# Side-chain choices in a minibinder for a DUF6566 family protein

The target is a DUF6566 family protein from Comamonadaceae.

Target sequence: MSAFAPIEHAGYCARVSTERKSTHRWRAAVCIERGAEFTRLKTETAPRRAVPNDFPSEEQAVLAAYDYARALIDAGRV

Starting binder sequence: SLSPEQEAQVERVADLLMALIKSDDPARRRRIYRQIAQYPPEVVAEAVRRFKAWLKKNGKSSPRAEEYLNFVLSKAQERAAAQ

All structures and outcomes here are computed predictions of the binding interface, not measurements.

## Trial 1

What does Asn70Gln, in the binder's fourth helix, do to the starting design?

Prediction: The modelled interaction gets weaker. Asn70 rests against Ala5 in a target loop, whereas the Gln variant cannot be placed reliably. The longer amide may fit this spot poorly.

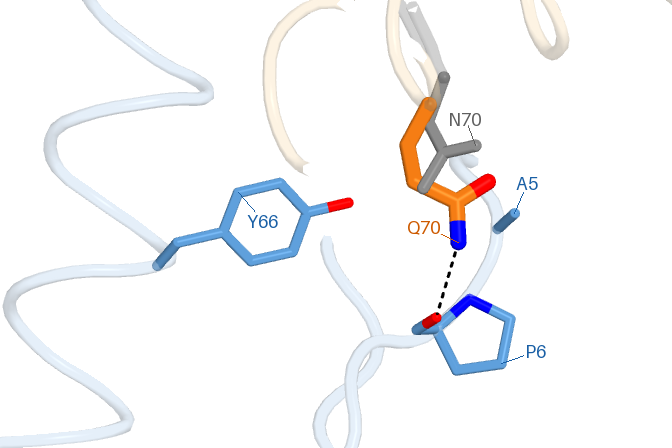
Asn70Gln near target Ala5, Pro6 and Tyr66, with the old side chain gray, the new one orange and target residues blue. These views use one predicted model apiece and draw its polar contacts as dashes; the description keeps to bonds found in a majority of the models.

## Trial 2

What if Asn70Gln comes with Ala27Glu, in the binder's second helix?

Prediction: The effect is negative. Ala27 has no regular partner on the target, and the variant's placement is uncertain. Since Gln70 alone also fares worse, the added acid cannot be singled out.

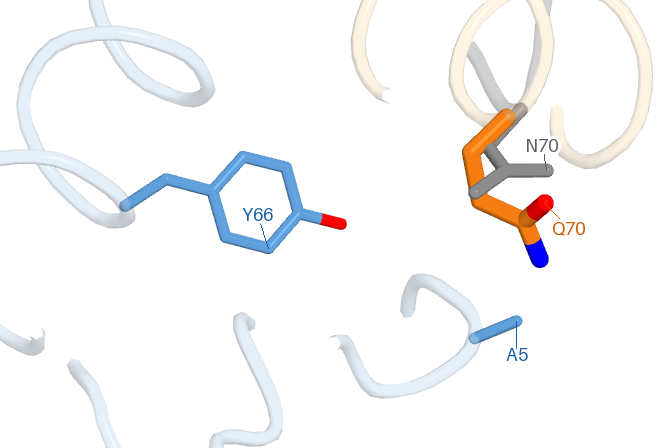
Asn70Gln near target Ala5 and Tyr66.

## Trial 3

How does Tyr68Glu, in the binder's fourth helix, fare?

Prediction: There is a large predicted loss. Tyr68 lies against the target's Leu63, and no dependable binding mode emerges with Glu. The substitution removes a ring and probably puts negative charge near the target's Glu59.

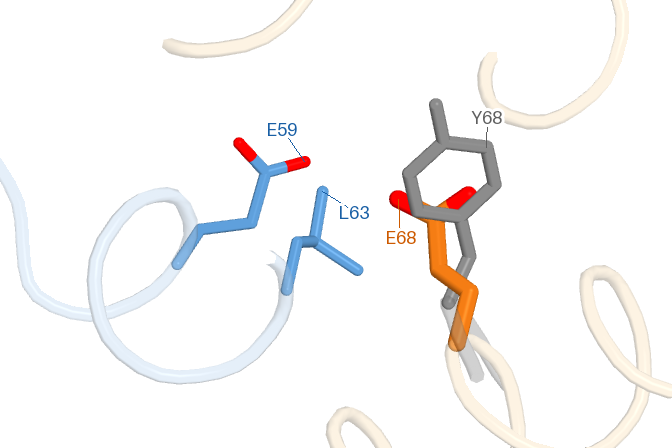
Tyr68Glu, overlaid on the earlier pose, with target Glu59 and Leu63.

## Trial 4

What follows from pairing Asn70Gln with Glu78Arg, near the binder's C-terminus?

Prediction: The modelled interaction weakens. In the starting design, Glu78 hydrogen-bonds to the target's Ser2 and Asn70 touches its Ala5. The variant has no clear position on the target, and the charge reversal cannot be judged separately from Gln70.

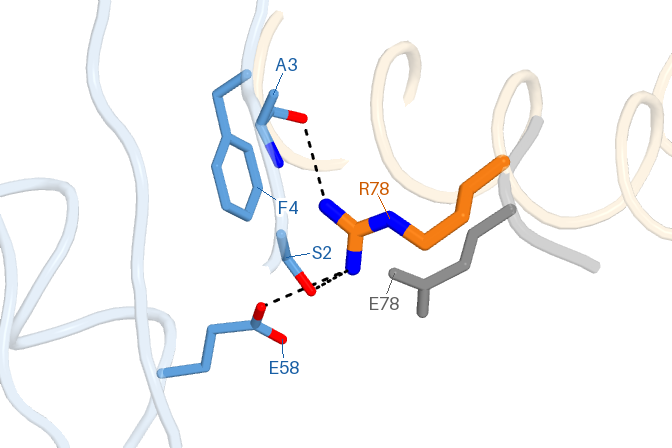
Glu78Arg near target Ser2, Ala3, Phe4 and Glu58.

## Trial 5

What is the effect of Tyr68Arg?

Prediction: The effect is positive, and this becomes the best design so far. Binder position 68 trades contact with the target's Leu63 for a salt bridge to its Glu59, so complementary charge is a plausible cause. The binder's Glu67 now reaches Leu63, and its Pro26 meets the target's Gln60.

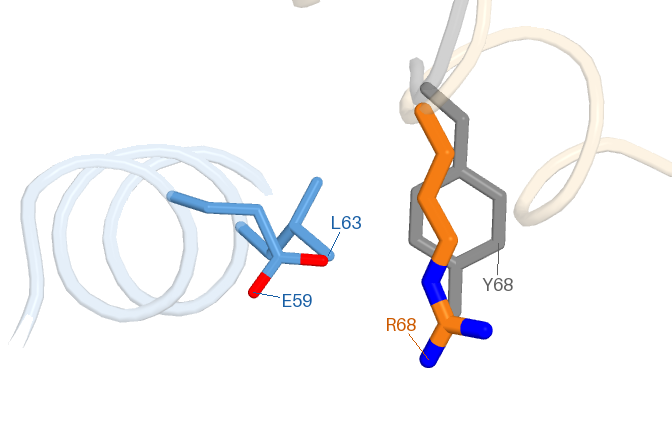
Tyr68Arg with target Glu59 and Leu63.

## Trial 6

With Arg68 in the binder, what does Asn70Gln do?

Prediction: The modelled interaction gets much weaker. Asn70 still sits against the target's Ala5 beforehand, and Gln again leaves the complex poorly defined, suggesting that the extra length is unwelcome here too.

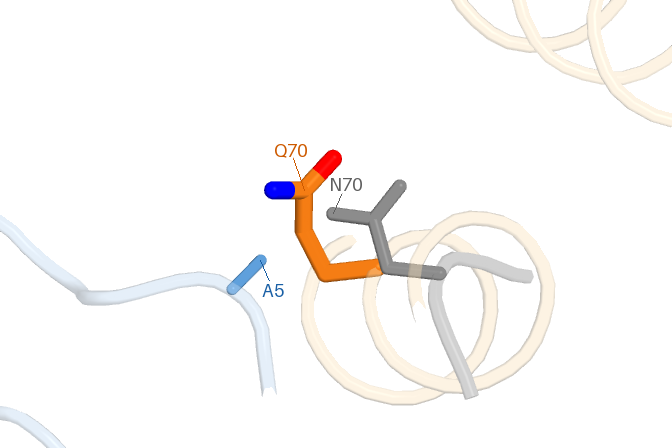
Asn70Gln beside target Ala5.

## Trial 7

What happens when Glu67Asp shortens an acid in the binder's fourth helix?

Prediction: A large gain is predicted, so Asp67 joins Arg68 in the best design so far. Like Glu, it touches the target's Tyr66 and forms a salt bridge with its Arg70. It gives up the target's Leu63 and lies near the target's own Asp67, a like charge.

The shorter acid may let the helix settle differently: binder Arg68 gains target Leu63, Asn70 gains Tyr66, and Ser74 hydrogen-bonds to the Ala5 backbone. The gain comes even though binder Arg64 loses target Leu63 and Asp67, and binder Pro26 leaves target Gln60.

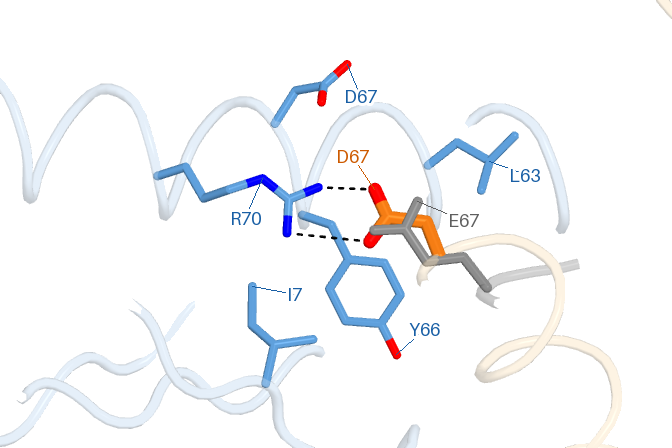
Glu67Asp with target Ile7, Leu63, Tyr66, Asp67 and Arg70.

## Trial 8

How do Phe71Met and Lys75Asp, a turn apart on the binder's fourth helix, fare together?

Prediction: The effect is strongly negative. Phe71 nestles among the target's Phe4, Glu58, Glu59 and Val62, while Lys75 forms a salt bridge with Glu58. The variant finds no convincing position. Losing the ring, facing an acid with an acid, or both could be responsible.

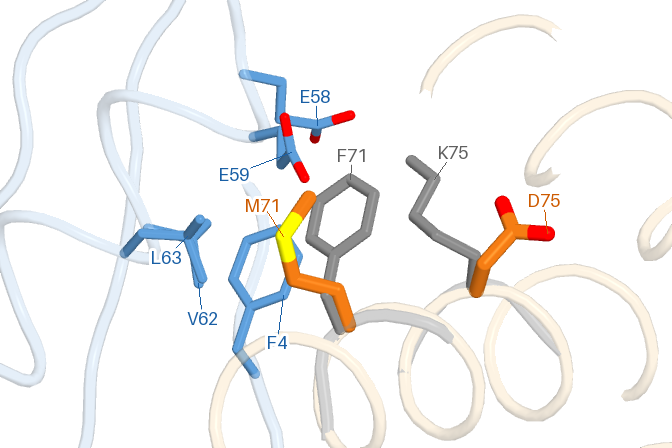
Phe71Met and Lys75Asp, overlaid on the earlier pose, with target Phe4, Glu58, Glu59, Val62 and Leu63.

## Trial 9

What comes of Arg29Lys in the binder's second helix together with Ser74Leu in its fourth?

Prediction: The result is a predicted loss. Lys29 keeps the salt bridge to the target's Glu59. Ser74 lay against the target's Phe4 and hydrogen-bonded to its Ala5 backbone, but Leu only grazes these residues, Val16 and Tyr66.

Nearby contacts shuffle, with binder Leu73 gaining target Ala5 while Asn70 loses it and Phe71 loses Phe4. Bulk at position 74 is a reasonable suspect, though neither substitution is tested alone.

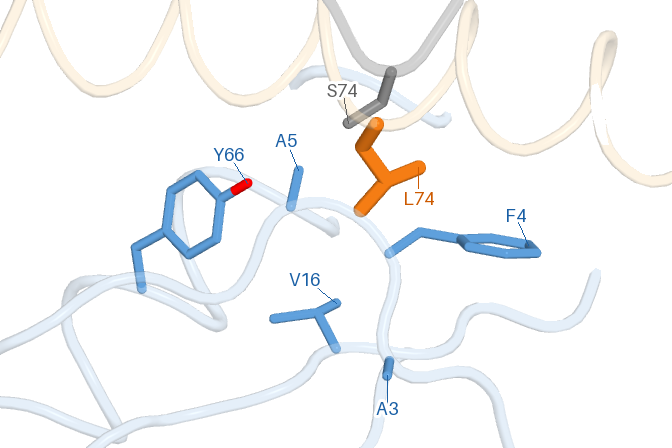
Ser74Leu with target Ala3, Phe4, Ala5, Val16 and Tyr66.

## Trial 10

What does Phe71His do?

Prediction: The modelled interaction weakens sharply. Phe71 fills the space between the target's Phe4, Glu58, Glu59 and Val62, while the His variant cannot be located with confidence. A smaller, more polar ring probably suits this partly hydrophobic patch less well.

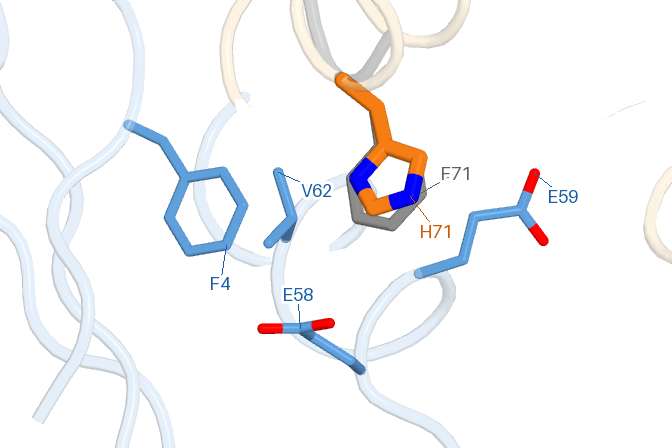
Phe71His, overlaid on the earlier pose, with target Phe4, Glu58, Glu59 and Val62.

## Trial 11

How does the binder respond to Asn70Asp with Glu78Gln?

Prediction: The predicted loss is large. Asp70 keeps the contacts with the target's Ala5 and Tyr66. Glu78 only brushed the target's Ser2, whereas Gln78 hydrogen-bonds to its Ala3 backbone. These contacts do not explain the loss. A new charge at position 70 may be costly, but that substitution is not isolated.

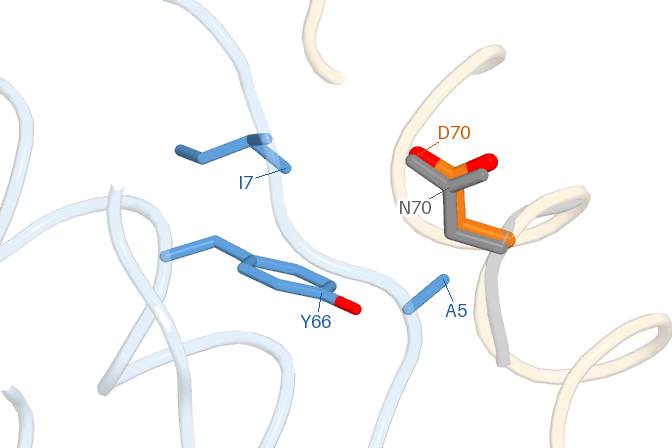
Asn70Asp with target Ala5, Ile7 and Tyr66.

## Trial 12

What is the effect of Arg30Glu, in the binder's second helix?

Prediction: The effect is strongly negative, and the variant's placement is unreliable. Arg30 makes no lasting contact with the target, so contacts offer no explanation. Longer-range repulsion from the target's acidic helix is one possibility.

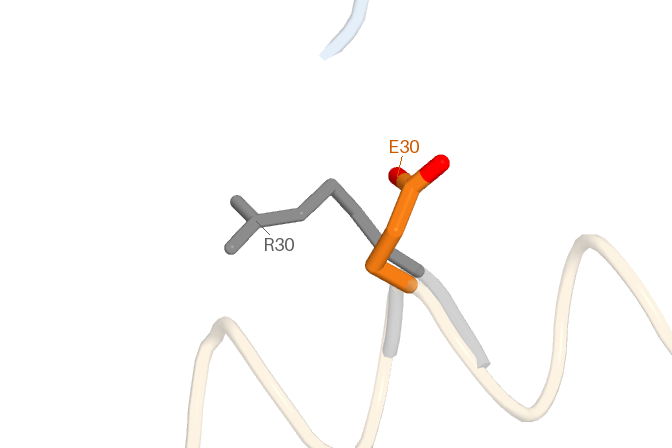
Arg30Glu, overlaid on the earlier pose, with no target residue near enough to draw.

## Trial 13

What happens when Phe71Tyr adds a hydroxyl to the binder's ring?

Prediction: The modelled interaction is essentially unchanged, and Phe71 stays. Tyr preserves the contacts with the target's Phe4, Glu58, Glu59 and Val62 and adds a hydrogen bond to Glu58. The shared six-membered ring seems to be what matters, as the new bond brings no clear benefit.

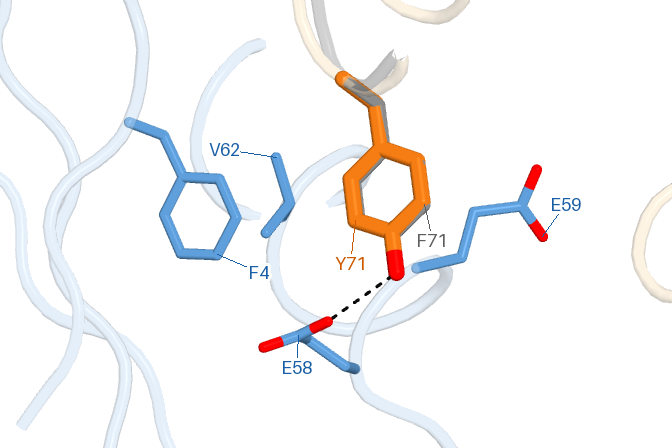
Phe71Tyr with target Phe4, Glu58, Glu59 and Val62.

## Trial 14

What do Arg68Tyr, which restores the starting residue, and Ser74Ala do together?

Prediction: The modelled interaction gets stronger, and both substitutions enter the best design so far, alongside Asp67. Binder position 68 shifts from the target's Leu63 to its Glu59. Ala74 stays against the target's Phe4 but cannot make serine's hydrogen bond to Ala5.

Binder Trp54, in the third helix, now hydrogen-bonds to Glu59 as Arg29 loses its salt bridge and Tyr33 its hydrogen bond there. Binder Arg64 regains target Leu63 and the salt bridge to target Asp67. This rearrangement may underlie the gain, which cannot be credited to either substitution alone.

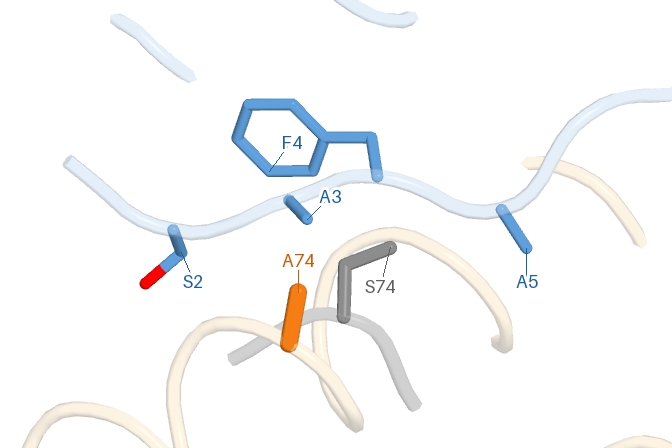
Ser74Ala with target Ser2, Ala3, Phe4 and Ala5.

## Trial 15

With Tyr68 and Ala74 in the binder, how does Phe71His fare?

Prediction: A large loss is predicted. The binder adopts a different pose, in which His71 touches the target's Pro47 instead of the patch around Phe4 and Val62. This suggests that the Phe ring helps anchor the binder at its site.

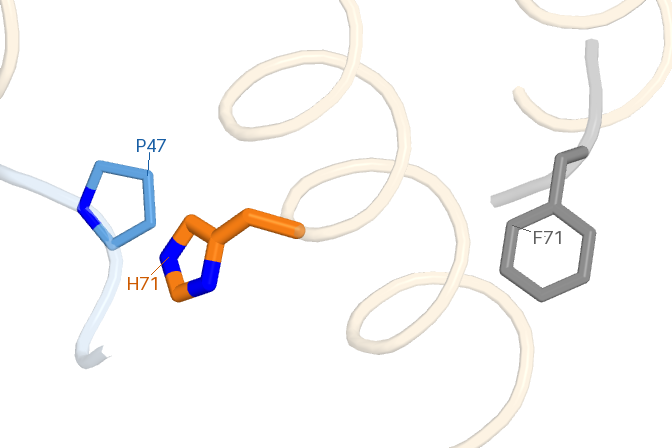
Phe71His, with the old binder overlaid on the new pose, beside target Pro47.

## Trial 16

What about Phe71Leu?

Prediction: The modelled interaction becomes far weaker. Leu71 still reaches the target's Phe4 and Glu59, but not Glu58 or Val62. Glu59 also returns to binder Arg29 and Tyr33, leaving Trp54 and Tyr68. Hydrophobicity alone appears insufficient without the breadth of the ring.

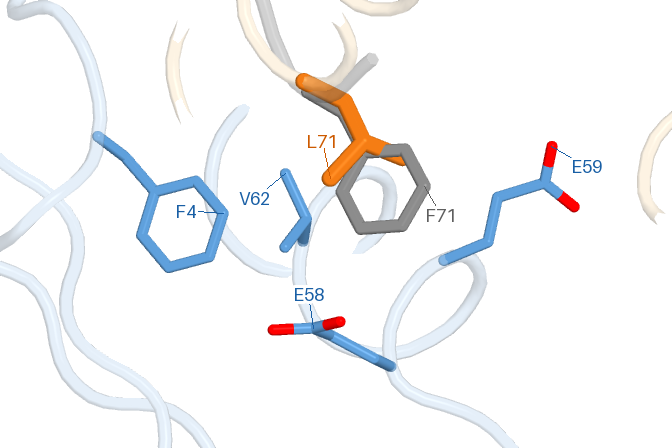
Phe71Leu with target Phe4, Glu58, Glu59 and Val62.

## Trial 17

What does Glu78Tyr do near the end of the binder's fourth helix?

Prediction: The effect is strongly negative. Neither side chain touches the target consistently in this background, so direct contacts do not account for it. Elsewhere, binder Asn70 loses target Ala5, and target Glu59 again swaps Trp54 and Tyr68 for Arg29 and Tyr33, hinting at an indirect effect.

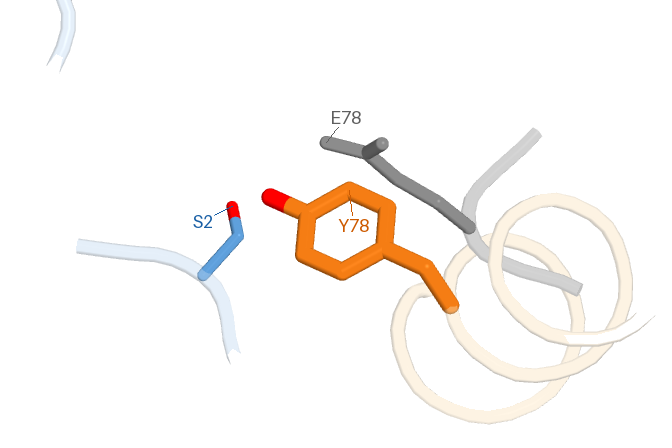
Glu78Tyr near target Ser2.

## Trial 18

What follows from trimming the binder's side chain with Asn70Ala?

Prediction: The modelled interaction drops steeply. Ala70 keeps the target's Tyr66 but loses its Ala5, and target Glu59 again passes from Trp54 and Tyr68 to Arg29 and Tyr33. Taken with the Gln results, this suggests that Asn is about the size needed to span the target's loop and helix.

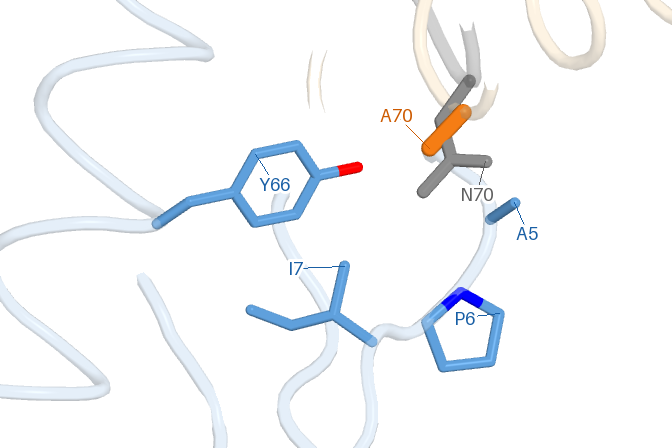
Asn70Ala with target Ala5, Pro6, Ile7 and Tyr66.

## Trial 19

What is the effect of Lys75Val?

Prediction: There is a large predicted loss. Lys75 lies along the target's Glu58 and forms a salt bridge with it, while the Val variant has no well-defined binding mode. Short, uncharged Val cannot form that bridge, and its branching may also suit the helix poorly.

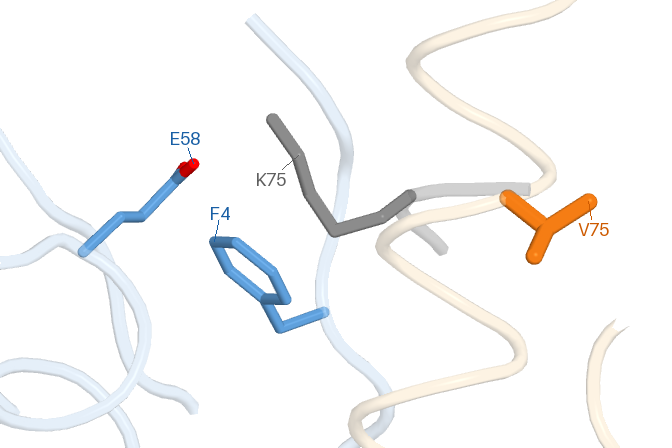
Lys75Val, overlaid on the earlier pose, with target Phe4 and Glu58.

## The final design

The best design overall comes from trial 14. It differs from the start by Glu67Asp and Ser74Ala, with position 68 back to Tyr. Its predicted interaction is far stronger than the starting design's, and its interface is modelled with confidence.

Final binder sequence: SLSPEQEAQVERVADLLMALIKSDDPARRRRIYRQIAQYPPEVVAEAVRRFKAWLKKNGKSSPRAEDYLNFVLAKAQERAAAQ

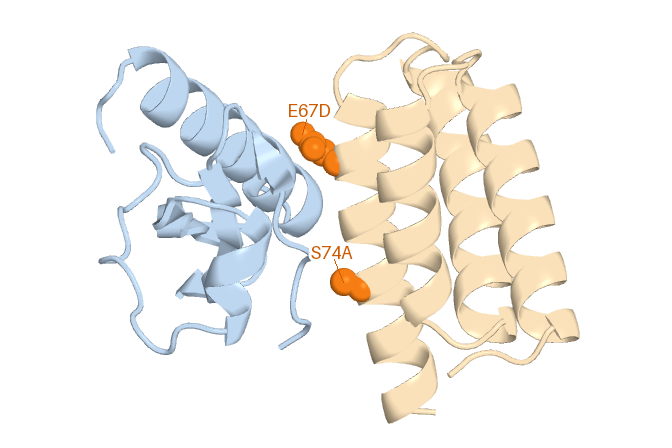
The final complex, with the target pale blue, the binder pale orange and side chains that differ from the start as orange spheres.

## What this target wants from a binder

The predictions favor a binder whose fourth helix lies across the target's N-terminal loop and the helix running through Glu58 to Arg70. At the center, binder position 71 needs Phe or Tyr against target Phe4, Glu58, Glu59 and Val62. Beside it, Asn70 spans target Ala5 and Tyr66, and a small residue at 74 appears to suit target Phe4.

Around this core, they favor complementary charges: binder Lys75 with target Glu58, binder Arg64 with target Asp67, and a short acid at binder position 67 with target Arg70. Position 68 accepts Tyr or Arg depending on its neighbors, and in the final design Tyr68 and Trp54 attend to target Glu59.

They disfavor His or Leu at binder position 71, Gln or Ala at 70, Glu at 68 and Val at 75. Arg30Glu and Glu78Tyr are also best avoided, although neither position consistently touches the target in the final design.